User: Which surface of the target, a putative transcriptional regulator from Pseudomonadota, does this nanobody cover?

Target: MAEYRYTECGLDNVLIVGVSFISDDAGEECIDIPNVHDLHRAIAEGITKKRSSMTGRELRFLRTEMGMTQAELARLVHREPLAISRWERGEVEAIDSNAEALIRLHAIQALEIDNPRIADLSAWCTPAAETPQIIIDGSQEGQYHVAA

Starting nanobody: EVQLVESGGGLVQPGGSLRLSCAASGFNFGVYAMYWVRQAPGKGLEWVSEIDAQYGDTKYPQSVRGRFTISRDNAKNTLYLQMNSLRPEDTAVYYCAKGFGGFPGYRQYLNGLVRGQGTLVTVSS

Reply: It covers a patch of helices and loops, including target Glu8, Val36, His40 and the stretch from Arg60 to Gln70. All structures and outcomes here are computed, and binding has not been measured. Numbering is sequential along each chain, without an antibody scheme. Each design is compared with its parent, the best so far.

User: What does P104G do in CDR3?

Reply: It comes out far behind in the prediction. The proline only grazes target Glu8, yet with glycine the nanobody has no reliable placement. The contacts don't explain this.

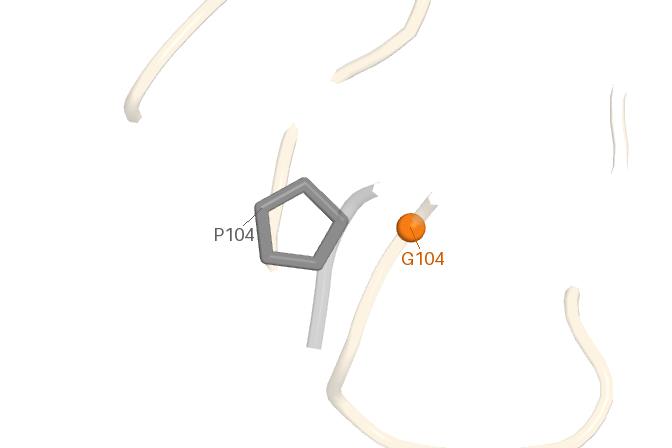
P104G is shown with the old side chain gray and the new residue orange; target residues, blue in close-ups, are too distant to appear. Each close-up shows one of several predicted models, with close polar atoms joined by dashes; a bond that most other predictions lack is treated as absent in the text.

User: And F103W with Y106T?

Reply: The pair is predicted to be very damaging. Binder Phe103 rests against target Cys9, Gly10 and Arg60, while binder Tyr106 contacts target Glu8 and hydrogen-bonds to His40. The mutant's binding mode is uncertain, and neither mutation can be singled out.

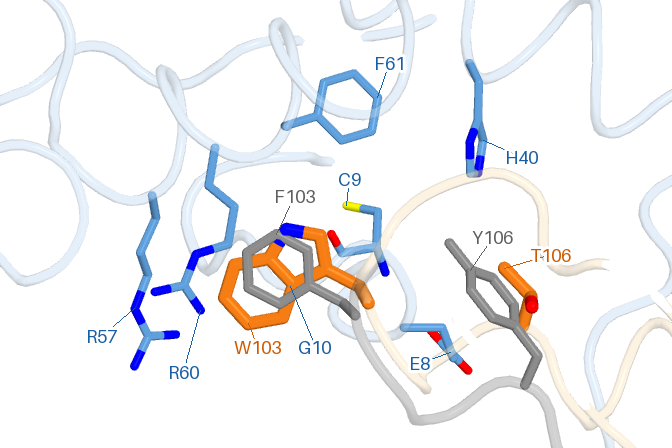
F103W and Y106T appear with target Glu8, Cys9, His40 and Arg60.

User: What about Q54Y in CDR2?

Reply: It is expected to reduce affinity sharply. The glutamine hydrogen-bonds to target Gln70, whereas tyrosine gives no convincing complex, perhaps because its ring fits poorly there.

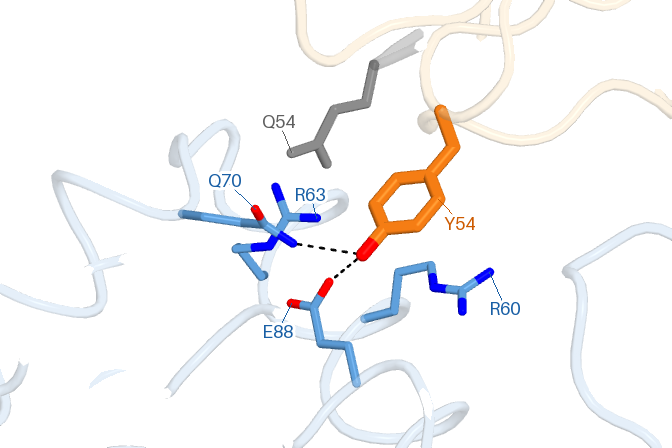
Q54Y is drawn with target Arg60, Arg63, Gln70 and Glu88.

User: How do Y32F and G112Q fare together?

Reply: The modelled interface improves, and both carry forward. In CDR1, Tyr32 skims target Thr64, Glu65 and Gly67, while phenylalanine settles against Gly67. In CDR3, Gly112 has no steady partner, but glutamine lies against target Val36 and hydrogen-bonds to the backbone of Ile33 and Val36. Binder Tyr106 and Tyr109 also gain contacts. An amide suits exposed backbone, though this design doesn't separate the two mutations.

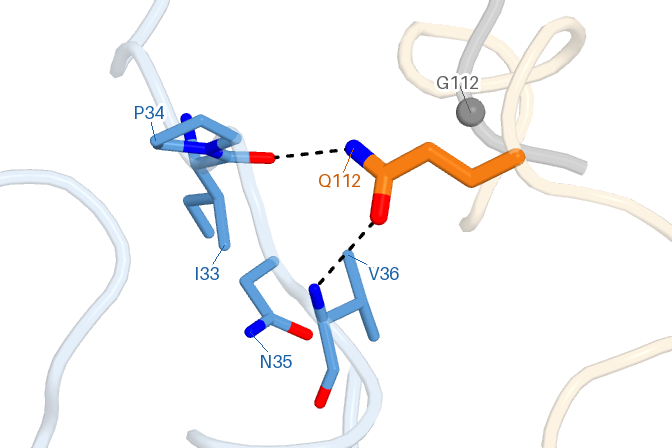
G112Q appears beside target Ile33, Pro34, Asn35 and Val36.

User: What happens with G105H and Q112W?

Reply: They are computed to be unfavorable. Histidine leans on target Glu8, which the glycine only brushes. Tryptophan covers target Ile31, Ile33 and Val36 but loses glutamine's backbone hydrogen bonds. That loss may matter, although contacts also shift in all three CDRs.

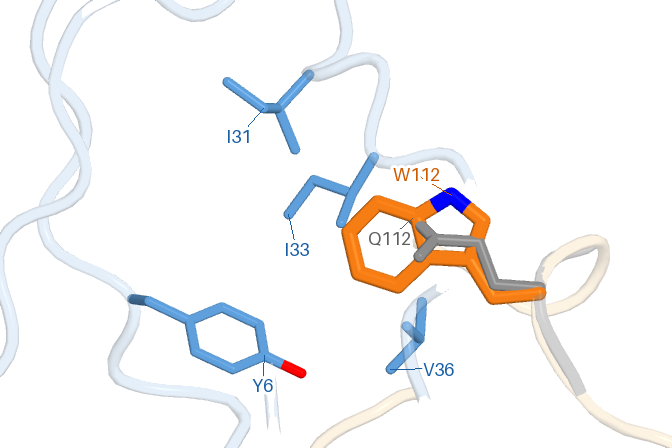
Q112W is shown with target Ile31, Ile33 and Val36, the parent overlaid on the new pose.

User: And Y106D?

Reply: Predicted affinity drops steeply. The parent's tyrosine hydrogen-bonds to target Tyr6, His40 and the Glu8 backbone, and nestles against Glu8, Val36 and His40. Aspartate yields no dependable pose; it is probably too short, and target Glu8 may repel it.

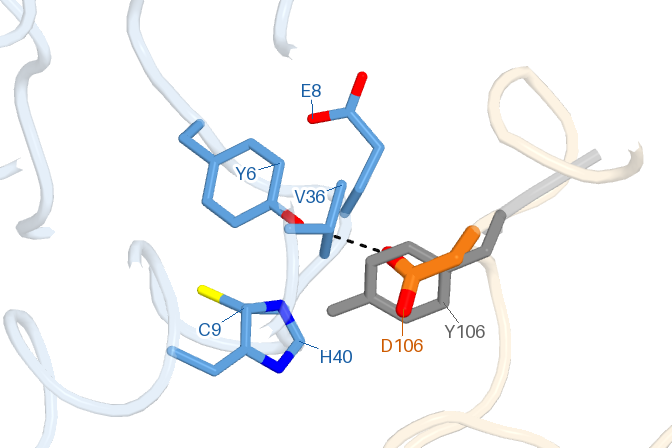
Y106D is drawn among target Tyr6, Glu8, Val36 and His40.

User: What of N28S with F100K?

Reply: This design falls far behind in the prediction. Binder Asn28 touches target Thr69 and hydrogen-bonds to Glu72 and the Gly67 backbone, while binder Phe100 sits on target Val36. The mutant cannot be placed confidently. Serine may lack reach, or lysine may suit the nonpolar valine poorly.

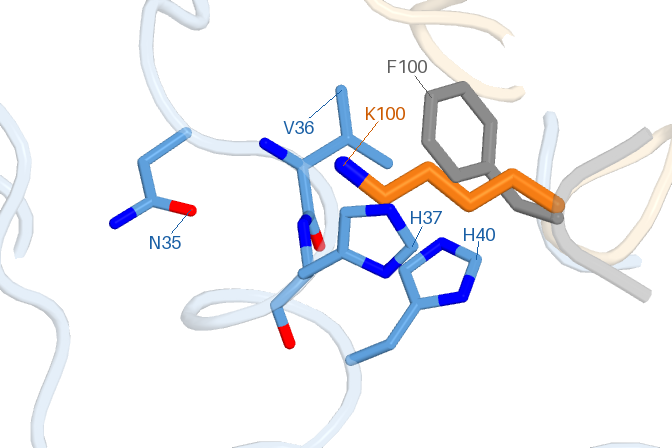
F100K is overlaid on the parent's pose near target Val36 and His40.

User: What does F103W do alone?

Reply: It is predicted to be tolerated, without gain, so the parent stays. Tryptophan keeps phenylalanine's contacts with target Cys9, Gly10 and Arg60, loses Phe61 and adds a hydrogen bond to the Cys9 backbone. This points to Y106T as the problem in the earlier pair, though the parent differs.

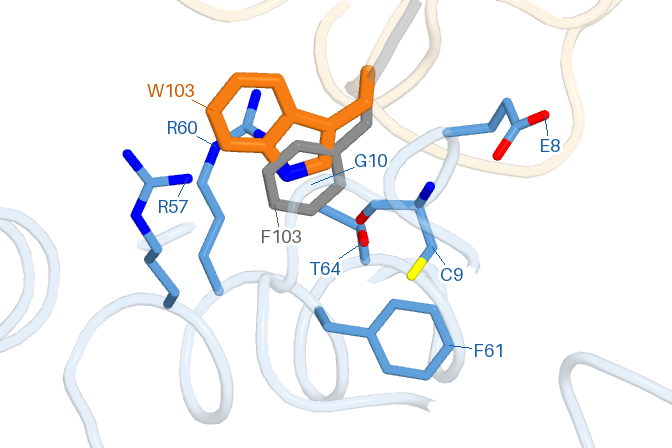
F103W appears with target Cys9, Gly10, Arg60 and Phe61.

User: And F32S?

Reply: The prediction is essentially unchanged, and the parent keeps Phe32. Serine gives up the contact with target Gly67, and binder Val31 loses target Thr64, so those contacts seem to contribute little.

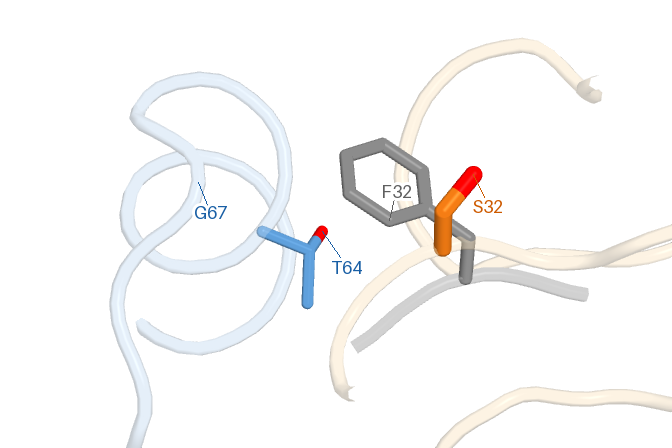
F32S is shown beside target Thr64 and Gly67.

User: How about Q112H?

Reply: The modelled interface deteriorates. Histidine merely brushes target Asp32, losing the backbone bonds to Ile33 and Val36. Other contacts shift too, but glutamine's flexible amide appears better matched to this backbone than either ring tried.

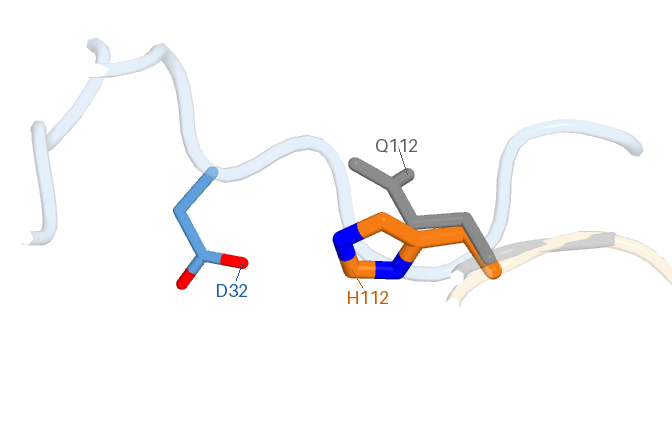
Q112H appears near target Asp32, the parent overlaid on the new pose.

User: What do N28Y and A53Y do?

Reply: Together they are computed to be strongly unfavorable. Binder Asn28 bonds to target Gly67 and Glu72, and binder Ala53 just reaches target Arg60. With two tyrosines no trustworthy complex emerges; either could crowd the interface.

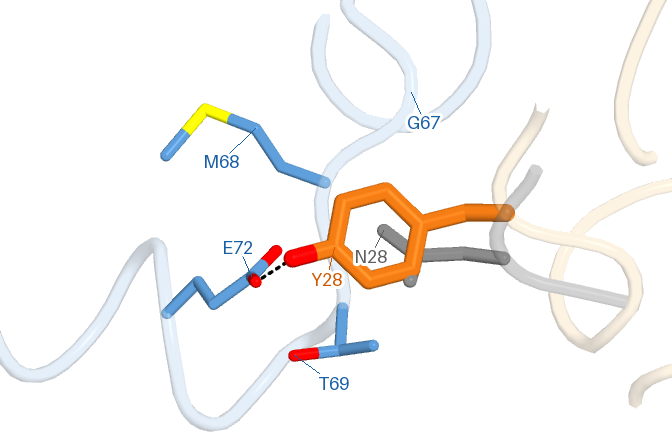
N28Y is drawn with target Gly67, Met68, Thr69 and Glu72.

User: And F103D?

Reply: It is expected to enhance affinity, and this design becomes the parent. Phenylalanine lies against target Cys9, Gly10, Arg60 and Phe61. Aspartate keeps the Gly10 contact and forms a salt bridge with Arg60, suggesting that pairing this charge is worth more than covering it with a ring. Binder Tyr109 also gains a hydrogen bond to target Glu8, and binder Gln112 one to the backbone of target Asn35.

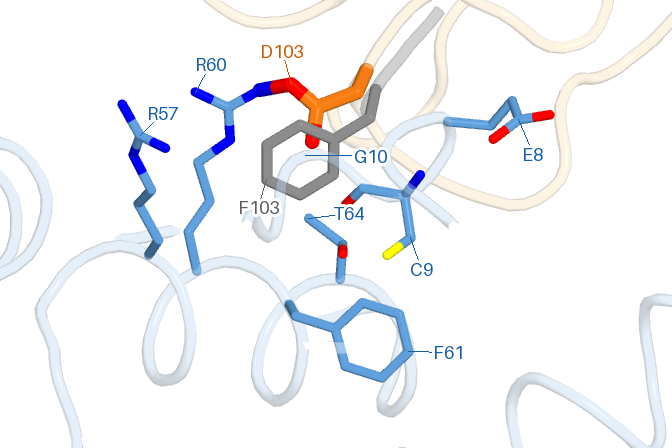
F103D is shown with target Cys9, Gly10, Arg60 and Phe61.

User: What about N28H?

Reply: It is predicted to be severely damaging. Asparagine links the target's Gly67 backbone and Glu72, while histidine leaves the binding mode unresolved. Polarity alone seems insufficient; the small amide's geometry probably matters.

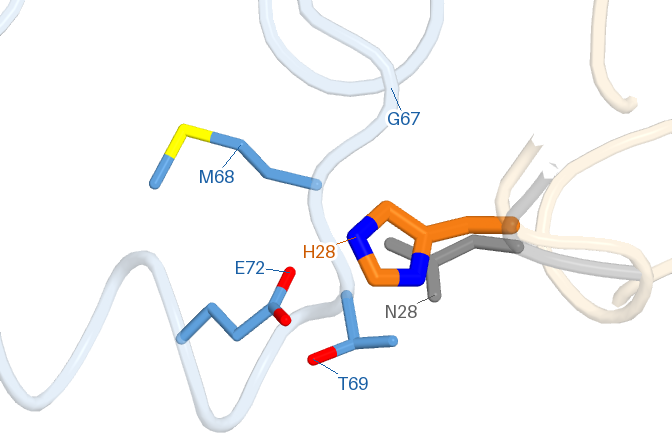
N28H appears beside target Gly67, Thr69 and Glu72.

User: What does P104G do in this parent?

Reply: It comes out far ahead in the prediction and is kept. Both proline and glycine only graze target Glu8, so contacts don't explain the reversal. The parent now carries Y32F, G112Q and the adjacent F103D, and glycine's flexibility may help only once CDR3 is anchored differently.

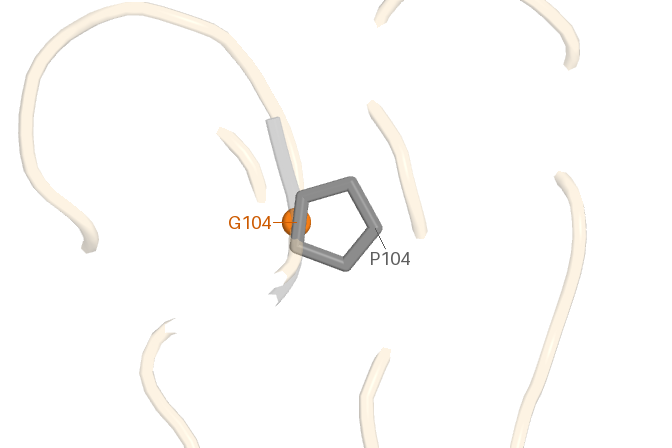
P104G is shown with no target residue close enough to draw.

User: And G101F?

Reply: The modelled interface deteriorates badly. The glycine's backbone hydrogen-bonds to target Glu65. Phenylalanine instead contacts target Cys9, Arg60, Phe61 and Thr64, and binder Gly102 loses its backbone bond to Thr64. The ring probably displaces a closely fitted loop.

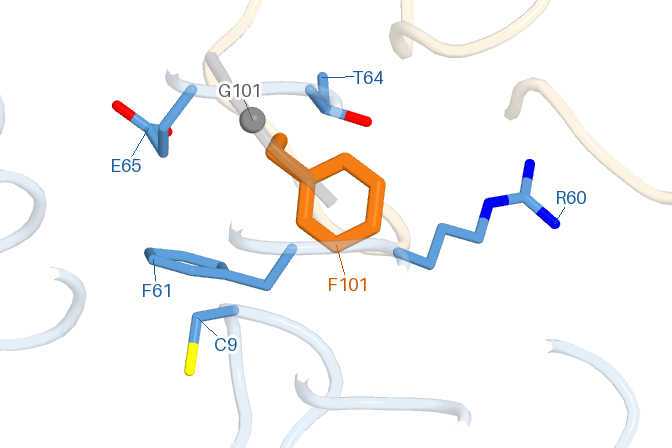
G101F is drawn among target Cys9, Arg60, Phe61, Thr64 and Glu65.

User: How do G102N and Q112L fare?

Reply: They are expected to reduce affinity greatly. Binder Gly102 bonds to target Thr64, and binder Gln112 to the backbone of target Ile33, Asn35 and Val36. The mutant finds no reliable position. Leucine's side chain cannot hydrogen-bond and asparagine may distort the loop, but their effects aren't separated.

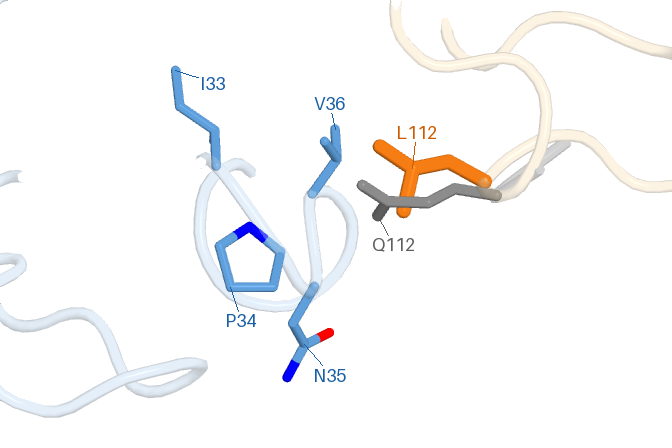
Q112L is overlaid on the parent's pose beside target Ile33 through Val36.

User: What about Y109F?

Reply: It is computed to be neutral, so the parent stands. Phenylalanine loses the hydrogen bond to target Glu8 but still lies against Glu8, Ile33 and Val36, and adds Tyr6. The ring seems to matter more than the hydroxyl.

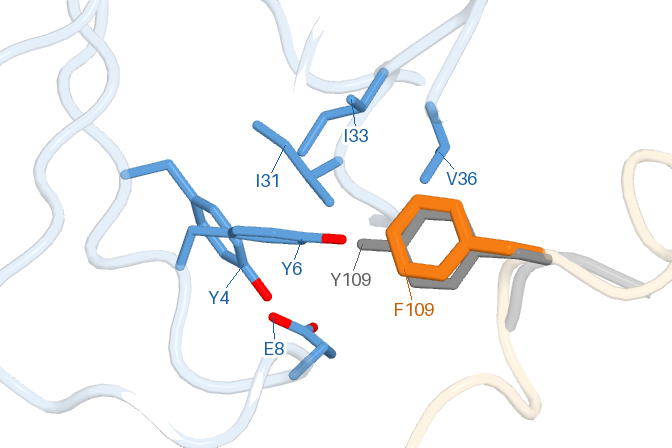
Y109F appears with target Tyr6, Glu8, Ile33 and Val36.

User: And Q54I?

Reply: The prediction puts it far behind. Both side chains rest on target Arg60, so the local contact doesn't explain it. However, binder Phe100, Gly101 and Gly102 lose their respective contacts with target His40, Glu65 and Thr64, suggesting that the branched side chain indirectly shifts CDR3.

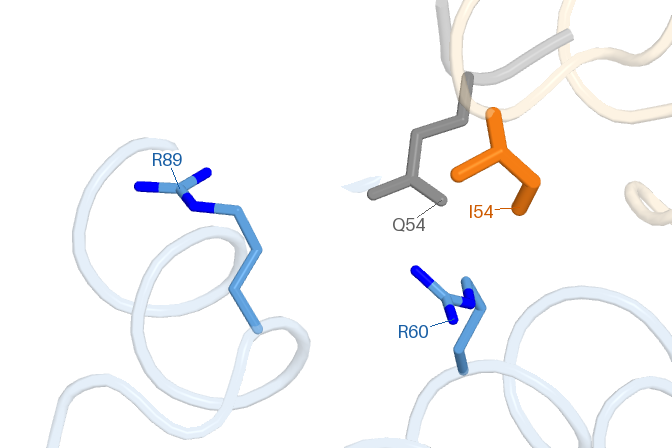
Q54I is shown with target Arg60 and Arg89.

User: Which design ranks highest overall?

Reply: The one carrying Y32F, F103D, P104G and G112Q, which is predicted to be far ahead of the start and has a confidently modelled interface.

Its sequence: EVQLVESGGGLVQPGGSLRLSCAASGFNFGVFAMYWVRQAPGKGLEWVSEIDAQYGDTKYPQSVRGRFTISRDNAKNTLYLQMNSLRPEDTAVYYCAKGFGGDGGYRQYLNQLVRGQGTLVTVSS

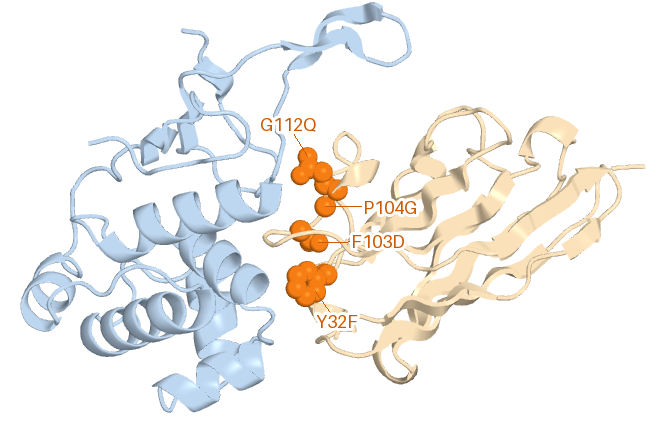
The whole complex shows the target pale blue and the binder pale orange, with side chains that differ from the start as orange spheres.

User: What does this target want from a binder?

Reply: The predictions favor well-placed polar anchors: binder Asp103 pairing with target Arg60, binder Gln112 bonding to the backbone of target Ile33, Asn35 and Val36, and binder Asn28 linking target Gly67 and Glu72. Aromatic rings at binder positions 100, 106 and 109 cover the target patch formed by Glu8, Ile33, Val36 and His40. Binder Gly101 and Gly102 bring their backbone to target Glu65 and Thr64. Glutamine is preferred at binder position 54, while 32 accepts serine and 109 can spare its hydroxyl.

On the binder, the predictions disfavor bulk at 101, rings at 28 or 112, tyrosine or isoleucine at 54, and aspartate at 106. Glycine at 104 is favored only in the already mutated parent, so it should be judged together with the residues around it.